Fitting a nanobody to a Hydrogenimonas beta-lactamase

A lone phenylalanine stands on a loop in this site, among glutamates, tyrosines and methionines carried mostly by helices. The target is a beta-lactamase from Hydrogenimonas, possibly just one domain of it, and the binder is a nanobody with binding loops CDR1, CDR2 and CDR3.

Target sequence: MEEKQYTLDEAIELYENEKYEESLKALKQHKKNAEAQYYLGMIYYEGFGVEKDIETAKYWFKRASRQGSLDGEYMLLCCEGNTTSCCKA

Starting nanobody: QVQLVETGGGLVQPGGSLRLSCTASGFLIGFYYMNWVRQAPGKGLEWLSSIRPRDGTTTYADSVKGRFTISRDNAKNTLYLQMNSLQPDDTAVYFCARSPGKTLSGLTDYWGQGTQVTVSS

This is the structural model for those sequences.
């Protein structure tokens, strides 16, 4: 019953290879890391390998933002109802 | 709603150049993989180039490496493909596509309508 340990980079690589269920498990091993928190948010925001869940996405983006993640802060604003502005450059 | 609109296609002579644009709305291009893909008459889809959202790293298919350059302007939310040394074999419909990761899987990808490029003497 050994659980595979992933580095942060391996967890992100899984995400980028669209192996979302495994990426989610791997990212949860790094749930205090701001970059991992951003990717956890993206998984729930888009519904990658899970049911889309905006409230869970906001939770993760907020944690990333509190640690200085600008990407997390931007995505949190997108989740908080500024959806059309979220889509403008 | 996510939209991608390609422009800049047209007729060009062999050896010529074109610059394609893909204007995105409904998302910020800096947060997703952005891709150029083409489909020549009677052929399947051929991936050409991608730009990685995390660090802007670009990758190219061997068939276009050294001739084509992908770039983006995040302020204009626009993806570009500079195509040099065009040959008749480059004749195709060119699409931009957003994907969540390195691979265009089809299920979570968004595609533009495409722009025709014709290279003919």

All structures and binding changes here are computed by a model, not measured. Numbering runs sequentially along each chain and follows no antibody scheme. Each trial modifies the best design so far, and its substitutions carry forward only if they improve on it.

Problem 1. The starting nanobody has no reliable pose, so the contacts of its Leu28 in CDR1 are unknown. What does L28F do?

Solution. Predicted affinity rises sharply, and the substitution is kept. Phe28 rests against target Tyr74, suggesting that an aromatic partner helps settle the loop.

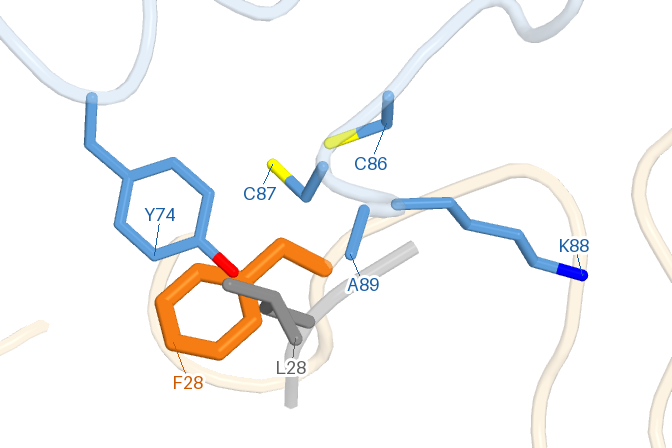
L28F near target Tyr74 and Cys86, with the old side chain gray, the new one orange and target residues blue. Here and below, any dashes link polar atoms that lie close in one sampled model; the text follows the consensus of the predictions, so the two can differ.

Problem 2. In CDR3, Thr103 grazes target Glu18, while Leu107 has no consistent partner. How does T103K/L107E fare?

Solution. Predicted binding is improved, and both are kept. Lys103 still only grazes Glu18 and Glu107 finds no partner, so the contacts do not explain the gain.

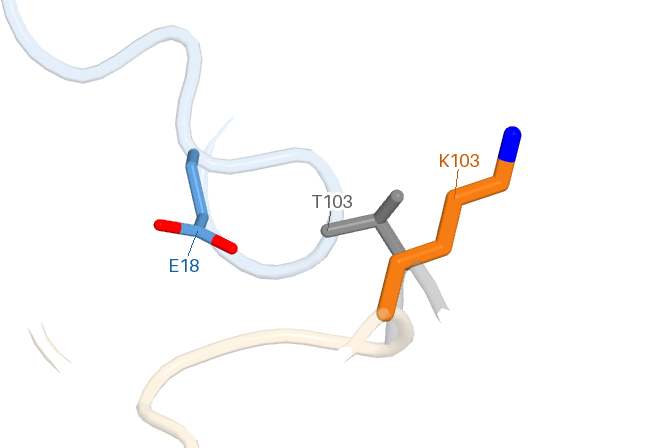
T103K beside target Glu18.

Problem 3. Arg54 in CDR2 forms salt bridges with target Glu35 and Asp71, lies against Tyr38 and hydrogen-bonds to Tyr39. Pro100 in CDR3 nestles against target Glu18 and Phe48. What follows from R54L/P100A?

Solution. Predicted affinity falls steeply, and no dependable pose emerges. Leucine cannot replace arginine's polar bonds, a plausible cause, though either substitution could be responsible.

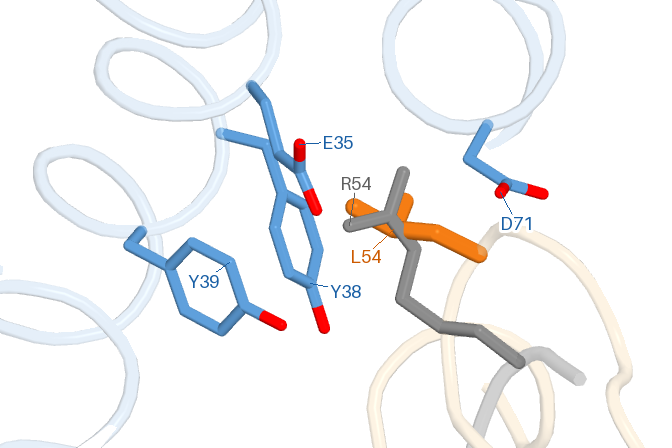
R54L with target Glu35, Tyr38, Tyr39 and Asp71.

Problem 4. Tyr33 in CDR1 leans on target Glu16 and hydrogen-bonds to it. What happens with the positively charged Y33K?

Solution. The variant comes out far behind in the prediction, its pose uncertain. An opposite charge apparently cannot replace a rigid ring holding a hydroxyl in place.

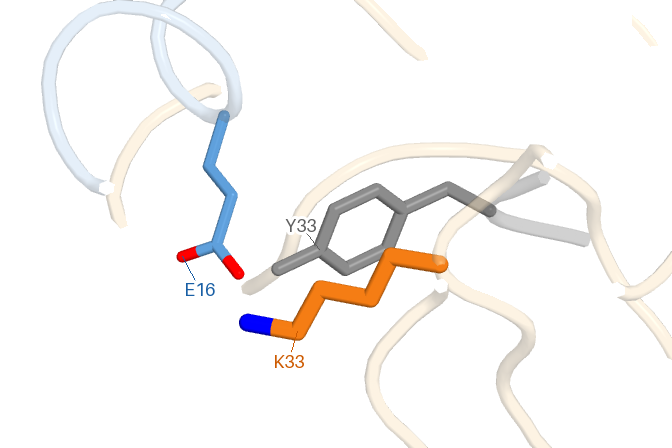
Y33K beside target Glu16.

Problem 5. The binder's Arg54 meets target Tyr38 and Tyr39 as well as Glu35 and Asp71. How does the aromatic R54Y compare?

Solution. Predicted binding is greatly reduced. Tyr54 lies against Glu35 and Tyr38 without the salt bridges. Binder Arg52 now pairs with Glu35, but binder Asp55 brings a like charge near that acid, and binder Arg98 loses its bridge to target Glu46. Poorer charge matching is the likely cost.

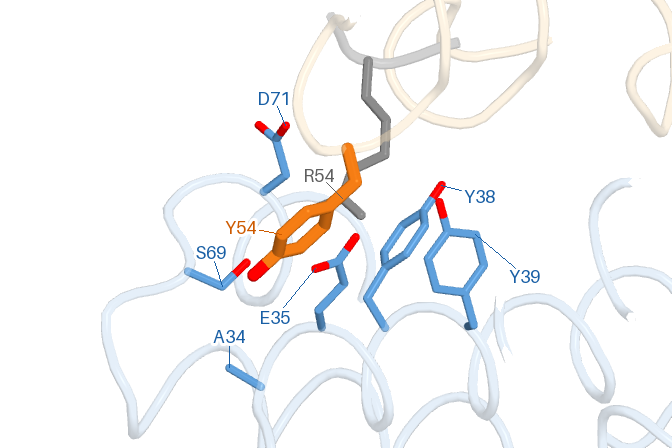
R54Y with target Glu35, Tyr38, Tyr39 and Asp71.

Problem 6. Thr108 in CDR3 just brushes target Glu18. What is the effect of T108H?

Solution. Predicted affinity rises, and His108 is carried forward. Its ring meets target Phe48, while binder Ser105 gains a hydrogen bond to Glu18. The larger, flat side chain probably covers surface that threonine cannot reach.

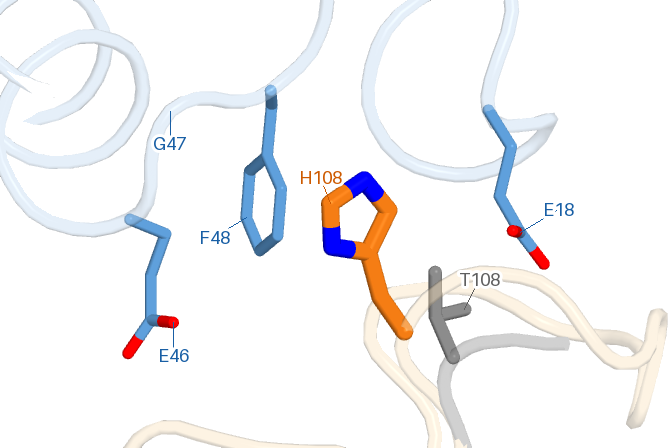
T108H with target Glu18 and Phe48.

Problem 7. Binder Pro100 sits against target Glu18 and Phe48, and its neighbour Gly101 skims target Glu16 and Glu18. What does the bulkier P100L/G101I do?

Solution. It lands far behind in the prediction, with no trustworthy pose. Proline restricts the backbone and glycine permits unusual turns, so replacing both may distort CDR3.

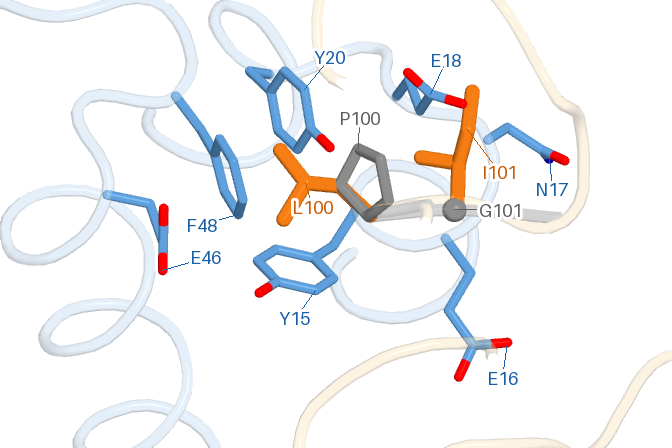
P100L/G101I laid onto the earlier design's pose, near target Glu16, Glu18 and Phe48.

Problem 8. Tyr32 in CDR1 lies against target Met42 and Glu46, hydrogen-bonding to the latter. How does Y32R fare beside that acid?

Solution. Predicted affinity falls heavily, and the binder cannot be placed with confidence. This spot seems to suit a ring with a polar tip more than a flexible, charged chain.

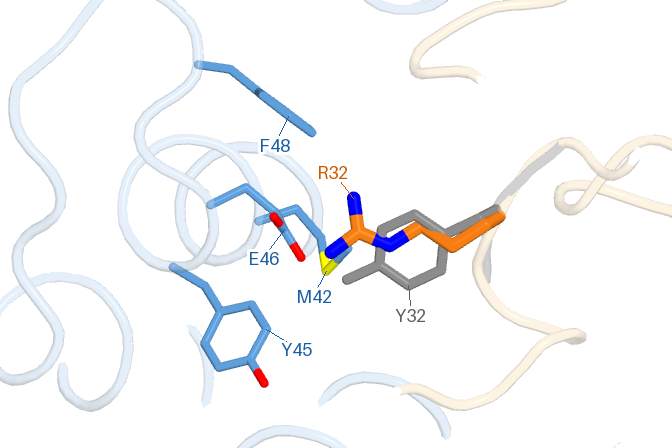
Y32R laid onto the earlier design's pose, near target Met42 and Glu46.

Problem 9. In CDR1, Phe27 makes glancing contact with target Cys86, and Tyr33 bonds to target Glu16. What comes of F27M/Y33A?

Solution. Predicted binding is much reduced. Met27 grazes target Cys87, Ala33 has no lasting contact, and binder Pro100 slips off target Glu18. Losing Tyr33 is the likelier cause, given Y33K, but this pair does not isolate it.

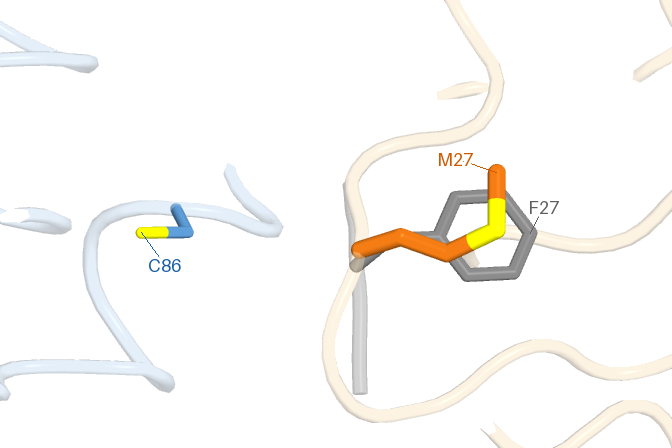
F27M beside target Cys86.

Problem 10. With His108 now in the binder, Arg54 still bridges target Glu35 and Asp71. What does R54Y do in this setting?

Solution. Again predicted affinity falls sharply, this time without a reliable pose. The added CDR3 contacts apparently cannot offset the missing salt bridges.

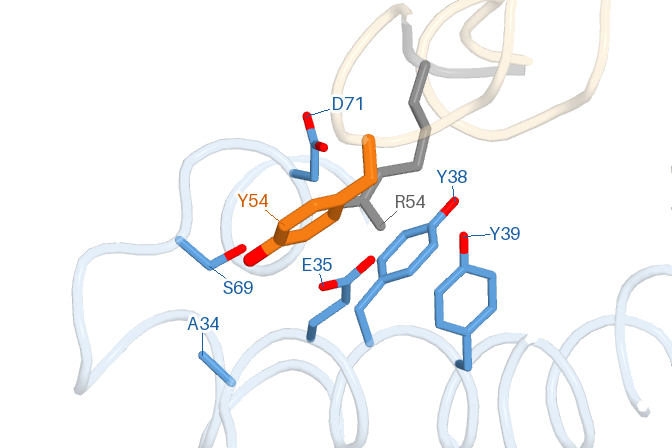
R54Y among target Glu35, Tyr38, Tyr39 and Asp71.

Problem 11. Binder Arg54 also hydrogen-bonds to target Tyr39, and asparagine can form such bonds too. Where does R54N rank?

Solution. It comes out far behind in the prediction. Asn54 scarcely reaches target Tyr38, Tyr39 and Asp71, suggesting that this position needs length and charge as well as polarity.

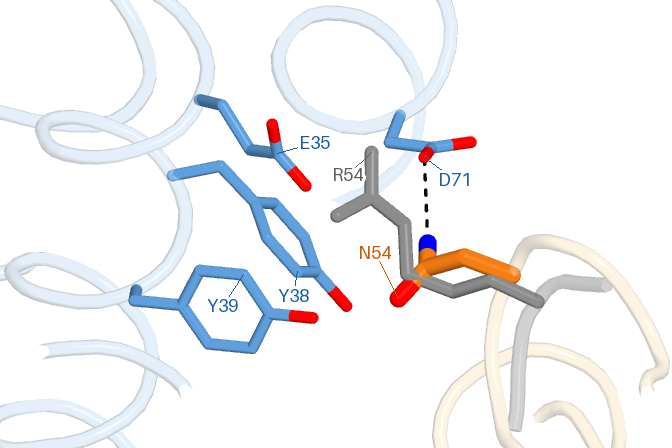
R54N with target Glu35, Tyr38, Tyr39 and Asp71.

Problem 12. Binder Phe27 brushes target Cys86, while binder Tyr32 engages target Met42 and Glu46. What about F27Y/Y32I?

Solution. Predicted binding is strongly reduced, and neither new residue holds a contact. Binder Tyr33 loses its hydrogen bond, and Arg54 trades target Tyr38 and Tyr39 for Asp9 and Ile12. Removing Tyr32 may unseat the interface, though Tyr27 could contribute.

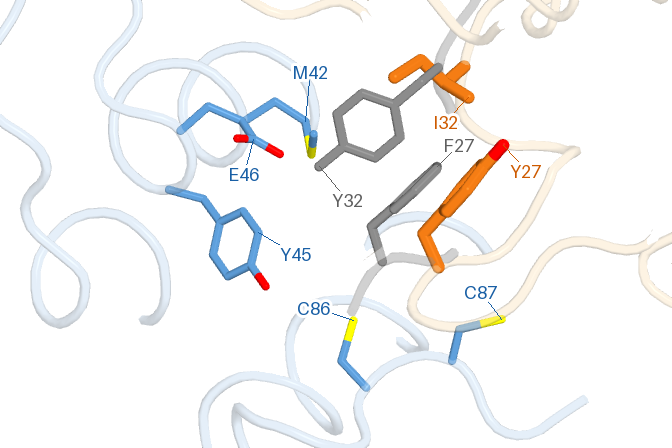
F27Y/Y32I with target Met42, Glu46 and Cys86.

Problem 13. Binder Pro100 rests against target Glu18 and Phe48. How does a flexible hydrophobic replacement, P100M, perform alone?

Solution. Predicted affinity falls a long way. Met100 keeps Phe48 but loses Glu18, so proline's compact shape or backbone constraint probably matters more than hydrophobicity.

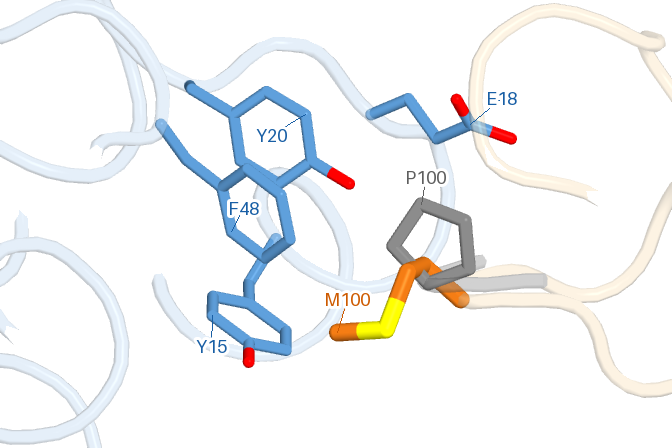
P100M with target Tyr15, Glu18, Tyr20 and Phe48.

Problem 14. One of binder Pro100's partners, target Phe48, is aromatic. What happens when P100F offers it another ring?

Solution. The variant finishes far behind in the prediction. Phe100 meets target Phe48 and Glu46, but the binder loses Arg98's bridge to Glu46 and His108's contact with Phe48. The large ring seems to displace its neighbours.

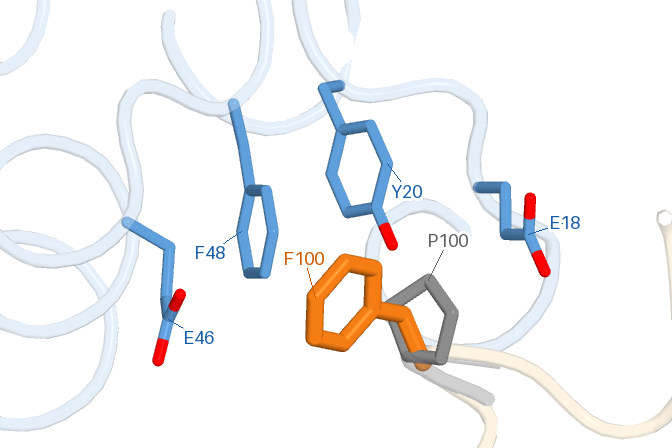
P100F with target Glu18, Glu46 and Phe48.

Problem 15. Lys102 in CDR3 forms a salt bridge with target Glu13 and lies along target Glu16, sharing a backbone-to-backbone hydrogen bond with it. What does K102N change?

Solution. Predicted binding is severely reduced, and the pose becomes uncertain. Asparagine has the same backbone groups, which points to lysine's charge and reach as the likely loss.

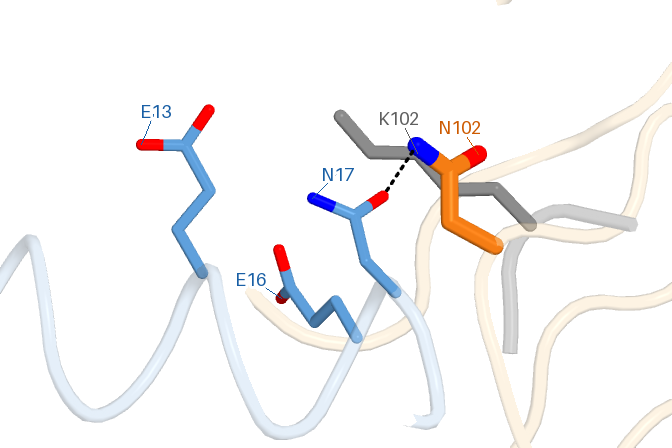
K102N with target Glu13, Glu16 and Asn17.

Problem 16. Binder Phe27 skims target Cys86, and Arg52 in CDR2 forms a salt bridge with target Glu16. How does F27I/R52A compare?

Solution. Predicted affinity falls, though less steeply than in the last trial. Ile27 grazes target Ser85 and Cys86, Ala52 has no partner, and binder Pro100 loses target Glu18. The missing bridge is a reasonable suspect, but neither substitution is tested alone.

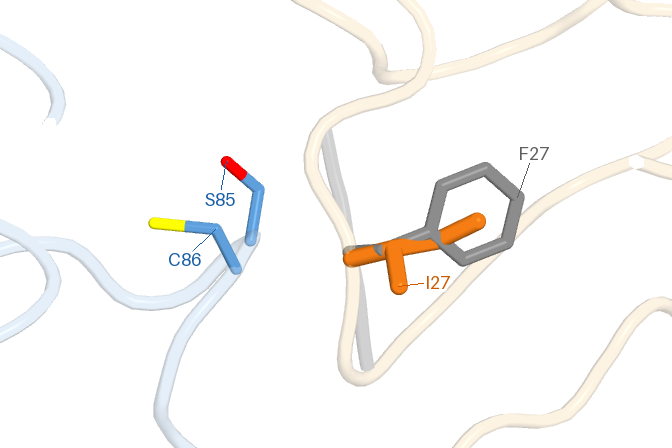
F27I beside target Ser85 and Cys86.

Problem 17. Binder Pro100 touches both polar Glu18 and aromatic Phe48 on the target. What results from P100Y, with its hydroxyl and ring?

Solution. Predicted binding is greatly reduced, leaving no credible pose. As with the other replacements here, the loop may depend on proline's geometry.

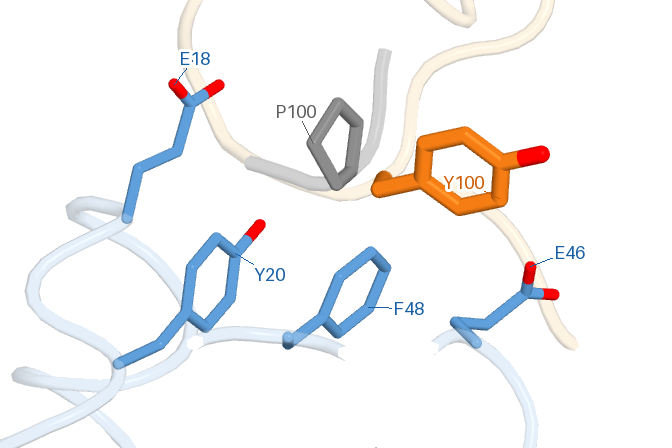
P100Y with target Glu18, Glu46 and Phe48.

Problem 18. Binder Tyr32 covers target Met42 and hydrogen-bonds to Glu46. How does the smaller, polar Y32N fare?

Solution. It comes out far behind in the prediction. Asn32 holds no contact and the pose shifts: binder Phe31 leaves target Met75, binder Tyr33 loses its hydrogen bond, and Arg54 moves toward target Asp9 and Ile12. Tyr32 probably helps orient the whole binder.

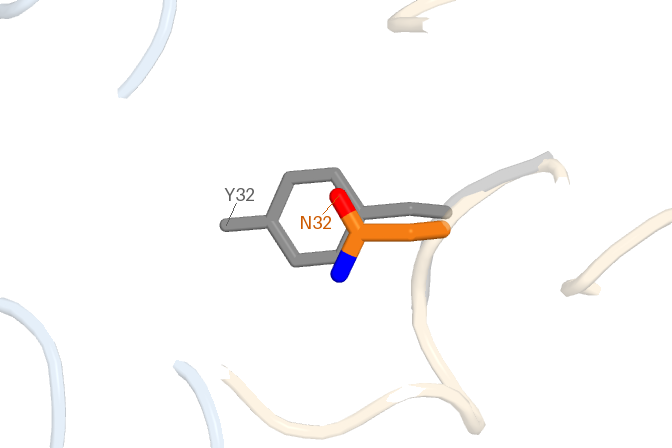
Y32N, with the old binder laid onto the new pose and no target residue near enough to draw.

The best design overall comes from trial 6. It carries L28F/T103K/L107E/T108H and stands far ahead of the start in the prediction, with a confidently modelled interface.

Final nanobody: QVQLVETGGGLVQPGGSLRLSCTASGFFIGFYYMNWVRQAPGKGLEWLSSIRPRDGTTTYADSVKGRFTISRDNAKNTLYLQMNSLQPDDTAVYFCARSPGKKLSGEHDYWGQGTQVTVSS

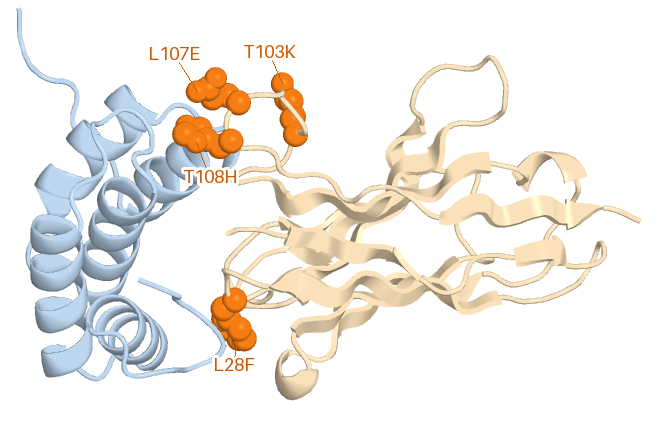
The final complex, with the target pale blue, the binder pale orange and side chains that differ from the start as orange spheres.

The predictions favor a binder that meets this target's acids with long, positive side chains: Arg54 for Glu35 and Asp71, Lys102 for Glu13, Arg52 for Glu16 and Arg98 for Glu46. Single substitutions support Arg54 and Lys102 most directly.

They also favor an aromatic CDR1, with Phe28 and Phe31 against target Tyr74, Tyr32 at target Met42 and Glu46, and Tyr33 at target Glu16. In CDR3, compact Pro100 and the ring of His108 share target Phe48, while Ser105 hydrogen-bonds to target Glu18.

The changes to avoid in the binder, by these predictions, are removing the charge at 54 or 102, adding bulk at 100, and replacing the tyrosines at 32 and 33, even with a positive residue that seems to match the nearby acid.